User: How can an antibody grip a site where nonpolar side chains, spread over helices and strands, sit among glutamates and glutamines that need water or a polar partner? My target is monooxygenase ycnE from Rothia, and the binder is an Fv.

Target: MIGVYAGVSVKPEHVEEFLASTPALVEASRKDAGNISYDFGPATGVPPAGEPRVFAFIERWESQQALEAHMATEHFGTAVKTWEPLLAAELDVRIFEM

Starting Fv: VH: QVQLQESGPGLVKPSETLSLTCTVSGFSISDDYWHWVRQAPGKGLEWLGVIDTTEEVKYNTPFTSRLTISVDTSKNQFSLKLSSVTAADTAVYYCARQFVFSFDHWGQGTLVTVSS VL: EIVLTQSPDFQSVTPKEKVTITCRASQSVLFNLHWYQQKPDQSPKLLIKHASQLQSGIPSRFSGSGSGTDFTLTINSLEAEDAATYYCQQLRPGPVTFGQGTKLEIK

In silico complex, binder last:
Amino acid sequence: MIGVYAGVSVKPEHVEEFLASTPALVEASRKDAGNISYDFGPATGVPPAGEPRVFAFIERWESQQALEAHMATEHFGTAVKTWEPLLAAELDVRIFEM
Amino acid sequence: QVQLQESGPGLVKPSETLSLTCTVSGFSISDDYWHWVRQAPGKGLEWLGVIDTTEEVKYNTPFTSRLTISVDTSKNQFSLKLSSVTAADTAVYYCARQFVFSFDHWGQGTLVTVSS
Amino acid sequence: EIVLTQSPDFQSVTPKEKVTITCRASQSVLFNLHWYQQKPDQSPKLLIKHASQLQSGIPSRFSGSGSGTDFTLTINSLEAEDAATYYCQQLRPGPVTFGQGTKLEIK
Repeated sequence: MIGVYAGVSVKPEHVEEFLASTPALVEASRKDAGNISYDFGPATGVPPAGEPRVFAFIERWESQQALEAHMATEHFGTAVKTWEPLLAAELDVRIFEM
Repeated sequence: QVQLQESGPGLVKPSETLSLTCTVSGFSISDDYWHWVRQAPGKGLEWLGVIDTTEEVKYNTPFTSRLTISVDTSKNQFSLKLSSVTAADTAVYYCARQFVFSFDHWGQGTLVTVSS
Repeated sequence: EIVLTQSPDFQSVTPKEKVTITCRASQSVLFNLHWYQQKPDQSPKLLIKHASQLQSGIPSRFSGSGSGTDFTLTINSLEAEDAATYYCQQLRPGPVTFGQGTKLEIK
């Protein structure tokens, strides 16, 4: 079983656009073969005005093959490409064996 | 612990077949992707091919006519055969495990010299 | 096939310096770009995976950045033991490719 943490730091002026993109990704990702769970939410607390908003995807996959196939999907690639101009920092992706 | 070790003859004559085996310990070979990579003396890394969890193979284009990669699950091993070798095939040969698009474990490497 | 081009091919470096190595992909690999260190007569060792994730056991002076086509490996305070050849690698999409390597030597 593979766990994934993907931290997303979003420019404050782009938060609404970013959030609009996430429901389609979550729905599609939950249907990908071998997905156990795929959850999205904001970091707790309120950031100071003008600072980035932080979100996370927390995922579980049956195998590395399932995660690799997910990362090759069109819905994954489109999401990452759409986010590039919206992010204040690079994605913080961490992958765990569990 | 995952450990990989290459074995096979260190000297092969031109036109003959180079044959190597990678022995895997700590993991079942049927659960992962397994690669062969080589490095000619003083040169960079060159990918040769991969065998996947269904025993399907993919070879680097220049090697498609000469290269065979296979697995023996009962021995937890996978193997490389490269036919019709020349001096240009002299290299250190590595086996490697793929984990989420990266190579997280490598064998120690074995030098194969192609010489008369 | 995705071509990975590293820069520079070779660099003579001084301990304590900040060293930057670049890797450019001929088409987007998103964040699927990985870095390896190879010391003389040793096998490659994974340093950085997925552009910026430090492999367990690798010193924090190493960092990676970039996405899409342009990637950077940084050594923030070079140590003598960091003299090695560094390779970038991708395997999605297409066949596995490596950069040509960047050799760092101590002045």

Model: It needs to cover the nonpolar surface while satisfying the polar groups. All structures here are models, and every effect on binding comes from a calculation rather than a measurement. Numbering is sequential along each chain.

Initially, heavy CDR-H3 hydrogen bonds to target Q64 and E68 and covers target I95, while light F31 rests against target M71, F76, V80, L91 and V93. Each variant is built from and compared with the reference, the best design so far.

User: What does heavy F101L + light Q53N do?

Model: It outperforms the start in silico and becomes the reference. In CDR-H3, leucine keeps the backbone hydrogen bond and packing with target E68, though contact with target M71 lapses in this model. In CDR-L2, the shorter amide trades packing against target R94 for a hydrogen bond to the target V93 backbone. Light L30 also gains contact with target V80. Neither replacement can be credited separately.

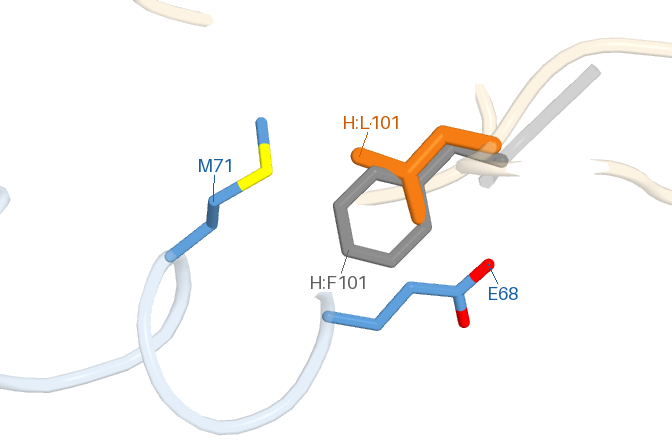
Heavy F101L beside target E68 and M71, with the old side chain gray, the new one orange and target residues blue. Each close-up shows one of several predicted models, with close polar atoms joined by dashes; only those that persist from model to model count as bonds in the text.

User: And heavy E56T?

Model: This is predicted to be harmless but brings no gain, so the reference stands. Neither side chain at this CDR-H2 position touches the target consistently.

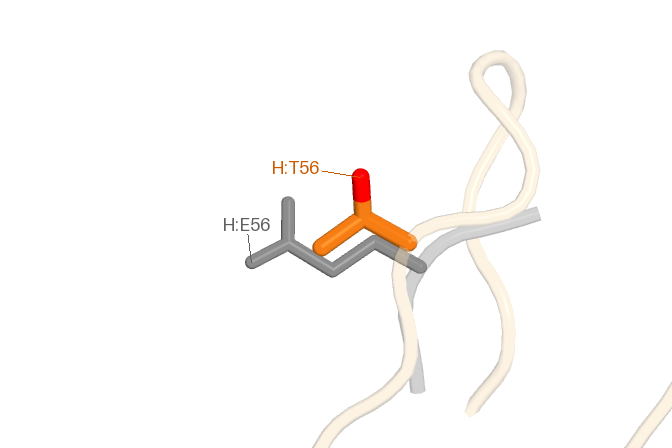
Heavy E56T, with no target residue near enough to draw.

User: How does light L30I + N32Q fare?

Model: It underperforms badly in silico and is dropped. In CDR-L1, L30 lies against target F76, V80 and K81, whereas isoleucine meets target T73 and E74 in a shifted pose. Light N32 only grazes target M71, while glutamine hydrogen bonds to the target G77 backbone. Heavy D31 and V100 lose backbone hydrogen bonds to target Q65 and E68, respectively, and heavy F99 leaves target Q64. Those losses probably outweigh the new bond.

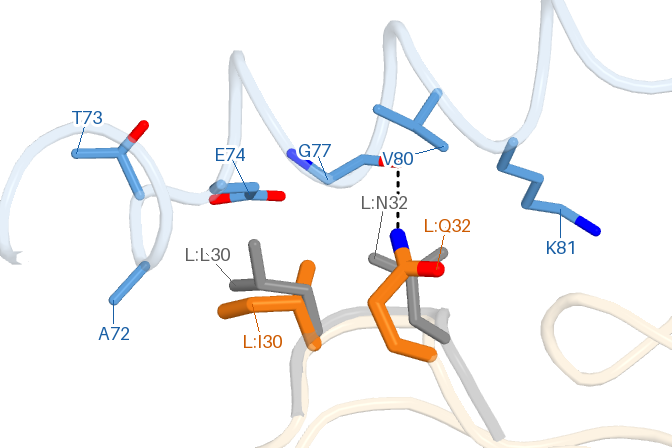
Light L30I + N32Q with target A72, T73, E74, G77, V80 and K81, the old binder overlaid on the new pose.

User: What about light Q55N?

Model: The prediction is essentially unchanged, and the reference keeps glutamine. Neither amide makes lasting target contact from this part of CDR-L2.

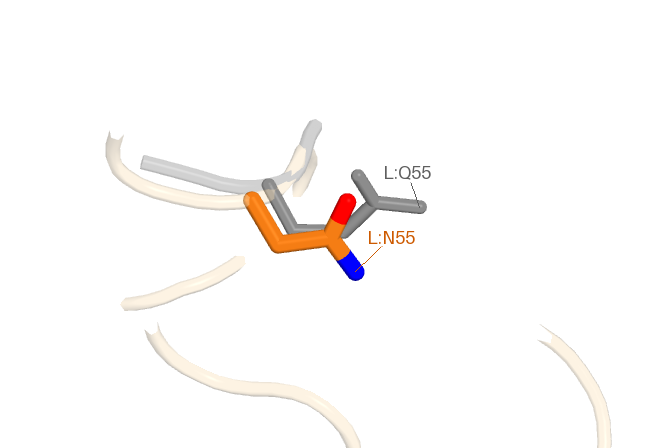
Light Q55N, with no target residue in drawing range.

User: What happens with heavy F27M + light N53H?

Model: The pair is predicted to be very harmful and is discarded. In the reference, heavy F27 in CDR-H1 has no stable target contact, while light N53 bonds to the target V93 backbone. A histidine ring may not reproduce that amide's geometry, but the variant cannot be placed reliably, so its contacts are unknown.

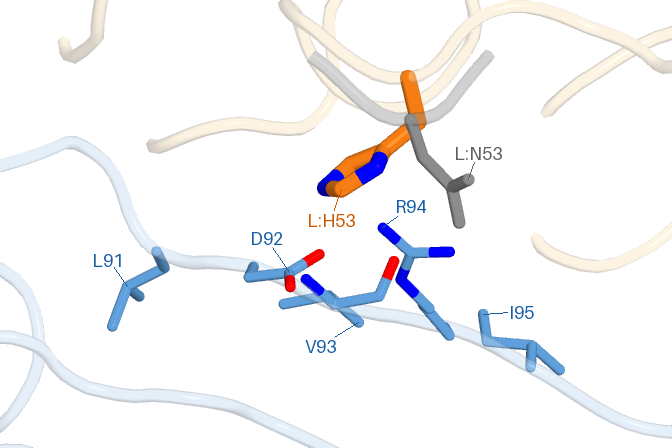
Light N53H near target L91, D92, V93, R94 and I95.

User: And heavy Q98K?

Model: Lysine underperforms by a wide margin in silico, so glutamine stays. Heavy Q98 in CDR-H3 hydrogen bonds to target E68 and, through its backbone, to target Q64. Lysine instead forms a salt bridge with target E90 in a different pose. A positive charge looks attractive near glutamate, but apparently cannot replace the amide's particular fit.

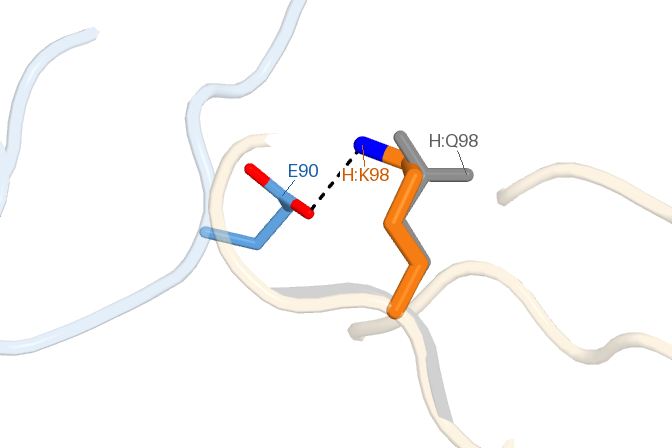
Heavy Q98K with target E90, the old binder overlaid on the new pose.

User: What does heavy L101T + light F31W give?

Model: A variant that underperforms severely in silico and is set aside. No dependable pose emerges. Threonine offers less nonpolar surface where heavy L101 meets target E68, and tryptophan may crowd the hydrophobic patch under light F31. Either could be responsible.

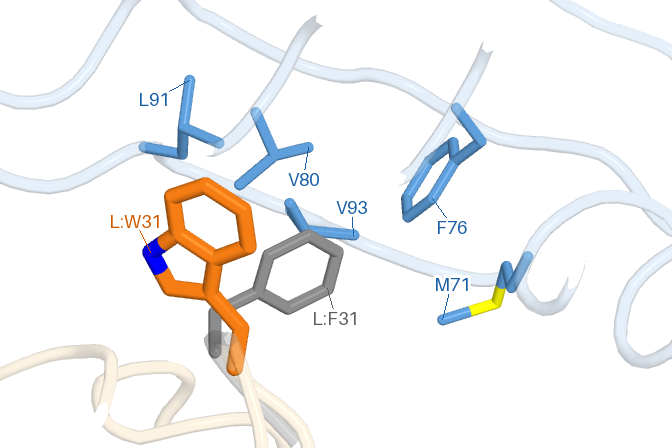
Light F31W with target M71, F76, V80, L91 and V93, the variant overlaid on the earlier pose.

User: How about heavy Y33R + light N53H?

Model: It is predicted to be strongly harmful, leaving the reference unchanged. The replacements remove a CDR-H1 ring resting on target Q65 and the amide bonded to target V93, and the new placement is uncertain. Both variants containing light N53H fare poorly, which casts suspicion on histidine without isolating it.

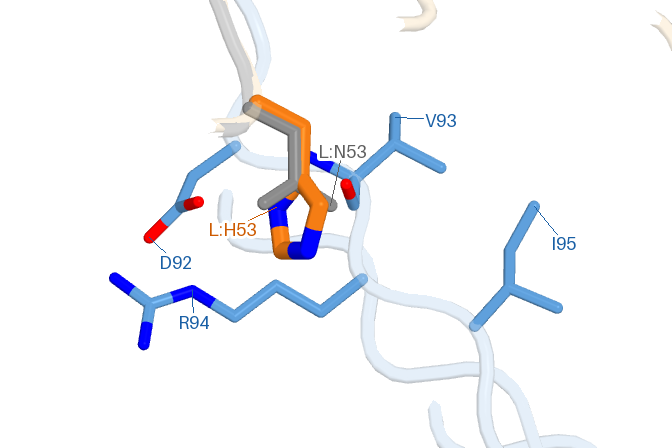
Light N53H with target D92, V93, R94 and I95, the variant overlaid on the earlier pose.

User: And heavy F27R + light F31N?

Model: In silico it greatly underperforms, so neither replacement is kept. There is no trustworthy pose to inspect. A small polar amide plausibly suits the nonpolar patch less well than light F31 does. Heavy F27 makes no regular target contact, but arginine there might disturb its loop.

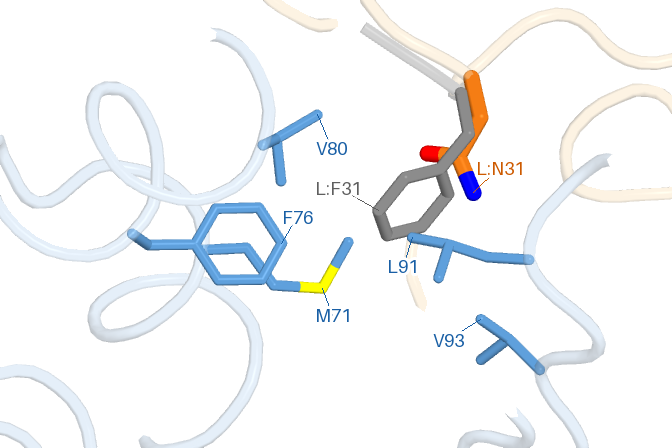
Light F31N among target M71, F76, V80, L91 and V93.

User: What comes of light S52N + R92S?

Model: This pair is predicted to be helpful, and both replacements join the reference. In CDR-L2, asparagine preserves serine's hydrogen bond to the target L91 backbone. In CDR-L3, arginine bonds to the target E68 backbone and leans on target A72, whereas serine has no persistent contact. These contacts do not explain the gain.

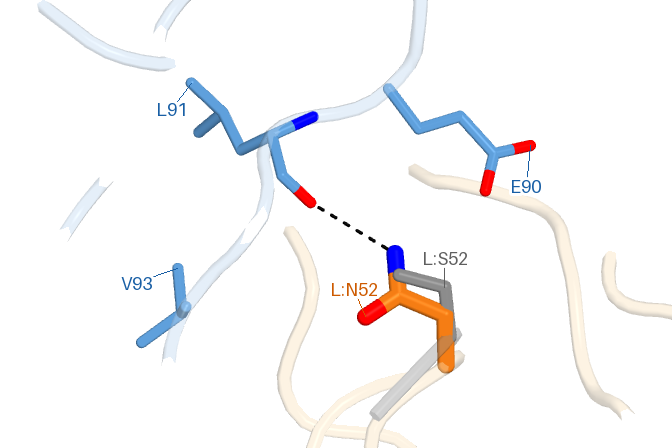
Light S52N beside target E90, L91 and V93.

User: What about light N53W?

Model: Tryptophan is predicted to be highly harmful and is rejected. The model settles on no reliable pose. This single replacement shows that the position is sensitive, perhaps because a bulky ring cannot fit where asparagine bonds to the target V93 backbone.

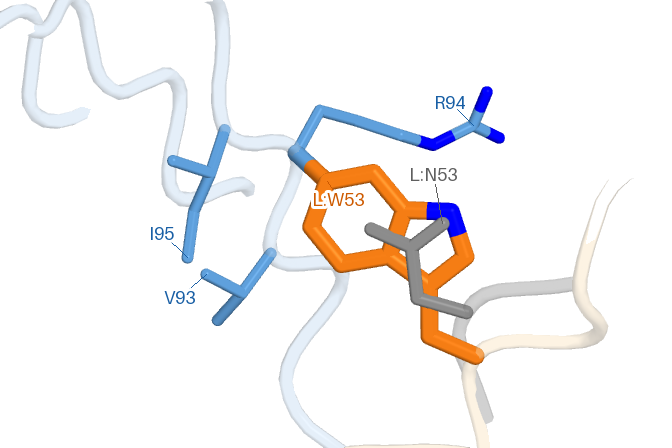
Light N53W beside target V93, R94 and I95.

User: How does heavy Y33Q + light F31M do?

Model: It heavily underperforms the reference in silico and is not adopted. The rings against target Q65 and the hydrophobic patch both give way to flexible chains. These may pack less snugly, though the pose is too uncertain to tell.

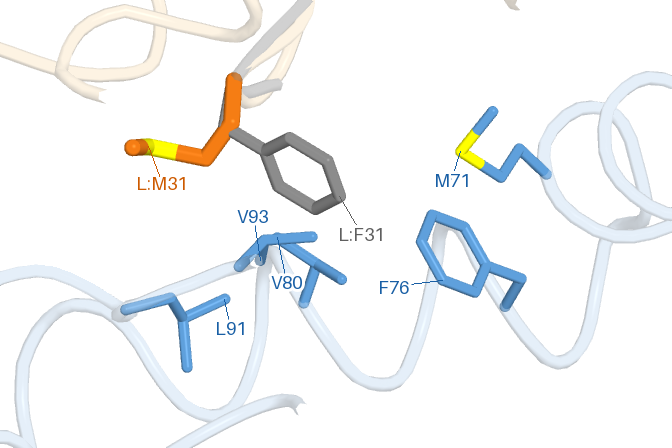
Light F31M with target M71, F76, V80, L91 and V93, the variant overlaid on the earlier pose.

User: And heavy S28T?

Model: Threonine outperforms serine in silico and is carried forward. Neither engages the target steadily from this CDR-H1 position, although light L30 gains contact with target G77. An indirect effect on loop shape is possible, but the contacts leave the cause open.

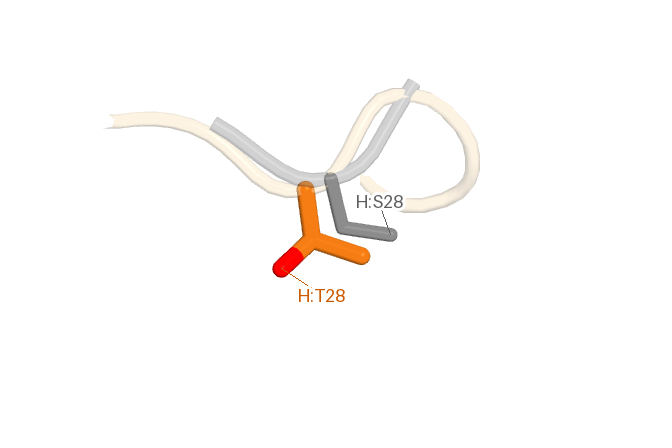
Heavy S28T, with no target residue close enough to show.

User: What does light F31M + N53Q do?

Model: It is predicted to be very harmful, so the reference holds. The variant has no credible placement. Methionine removes the ring from the hydrophobic patch, and glutamine lengthens the amide bonded to target V93. Since the start accommodates light Q53, methionine is the likelier cause, though it is never tested alone.

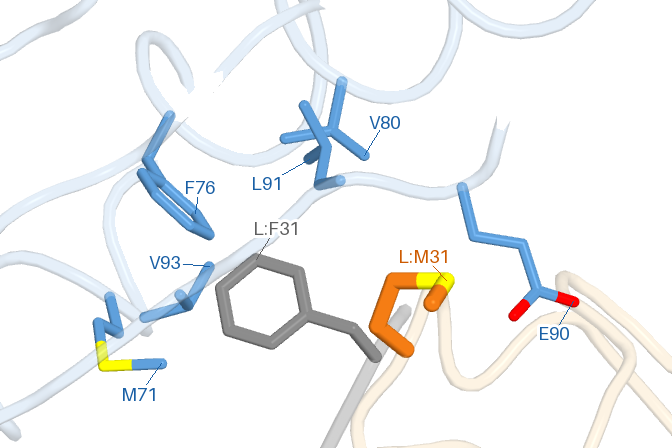
Light F31M among target M71, F76, V80, E90, L91 and V93.

User: And heavy T53D + light N32L?

Model: This variant underperforms sharply in silico and is not retained. In CDR-H2, aspartate packs against target Q65, which threonine only brushes. In CDR-L1, leucine skims target M71 just as asparagine does. Elsewhere, heavy F99 loses target I95 and light F31 loses target M71, suggesting a cost in neighboring hydrophobic packing.

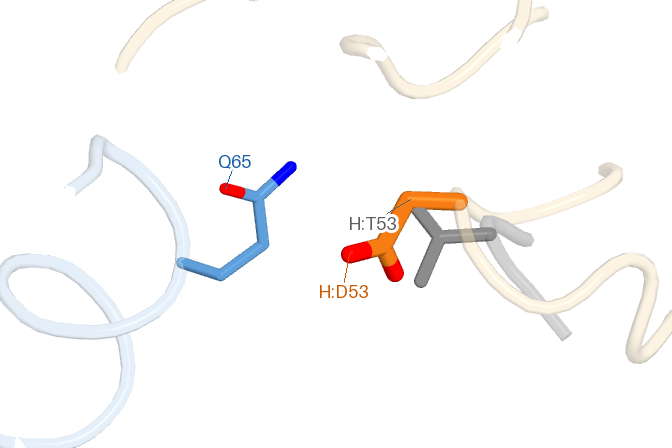
Heavy T53D beside target Q65.

User: Which design comes out best?

Model: The one carrying heavy S28T + F101L and light S52N + Q53N + R92S. It far outperforms the start in silico, and its interface is modelled with confidence.

Final Fv: VH: QVQLQESGPGLVKPSETLSLTCTVSGFTISDDYWHWVRQAPGKGLEWLGVIDTTEEVKYNTPFTSRLTISVDTSKNQFSLKLSSVTAADTAVYYCARQFVLSFDHWGQGTLVTVSS VL: EIVLTQSPDFQSVTPKEKVTITCRASQSVLFNLHWYQQKPDQSPKLLIKHANNLQSGIPSRFSGSGSGTDFTLTINSLEAEDAATYYCQQLSPGPVTFGQGTKLEIK

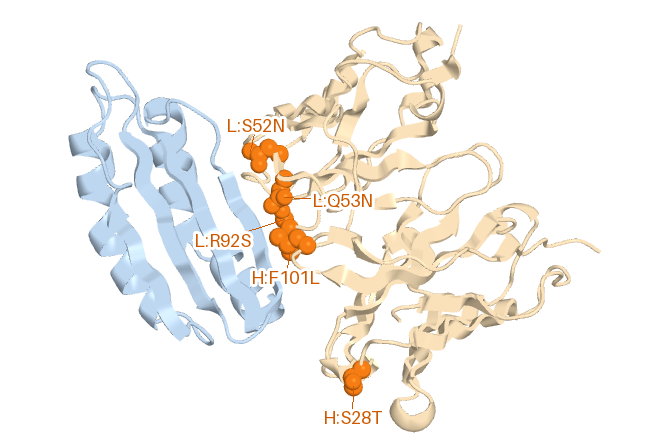
The whole final complex, with the target pale blue, the binder pale orange and side chains that differ from the start as orange spheres.

User: What does this target want from a binder?

Model: The predictions favor nonpolar packing bordered by well-placed hydrogen bonds. In the heavy chain, that means an amide at Q98 for target E68, an aromatic F99 and aliphatic V100 over target I95, and L101 against target E68 and, in the final model, M71. This loop's backbone bonds to target Q64 and E68, heavy R97 pairs with target E97, and heavy D31, D32 and Y33 attend to target Q64 and Q65.

In the light chain, they favor phenylalanine at 31 on the hydrophobic patch, leucine at 30 beside it, and H50 against target I95. Short amides at light 52 and 53 reach the backbone of target L91 and V93, with light N52 also bonding to target E90.

They disfavor lysine at heavy 98 and tryptophan at light 53. Histidine at light 53 and the replacements tried at light 30 to 32 and heavy 27, 33 and 53 also look risky, as does heavy L101T, although that evidence comes only from pairs.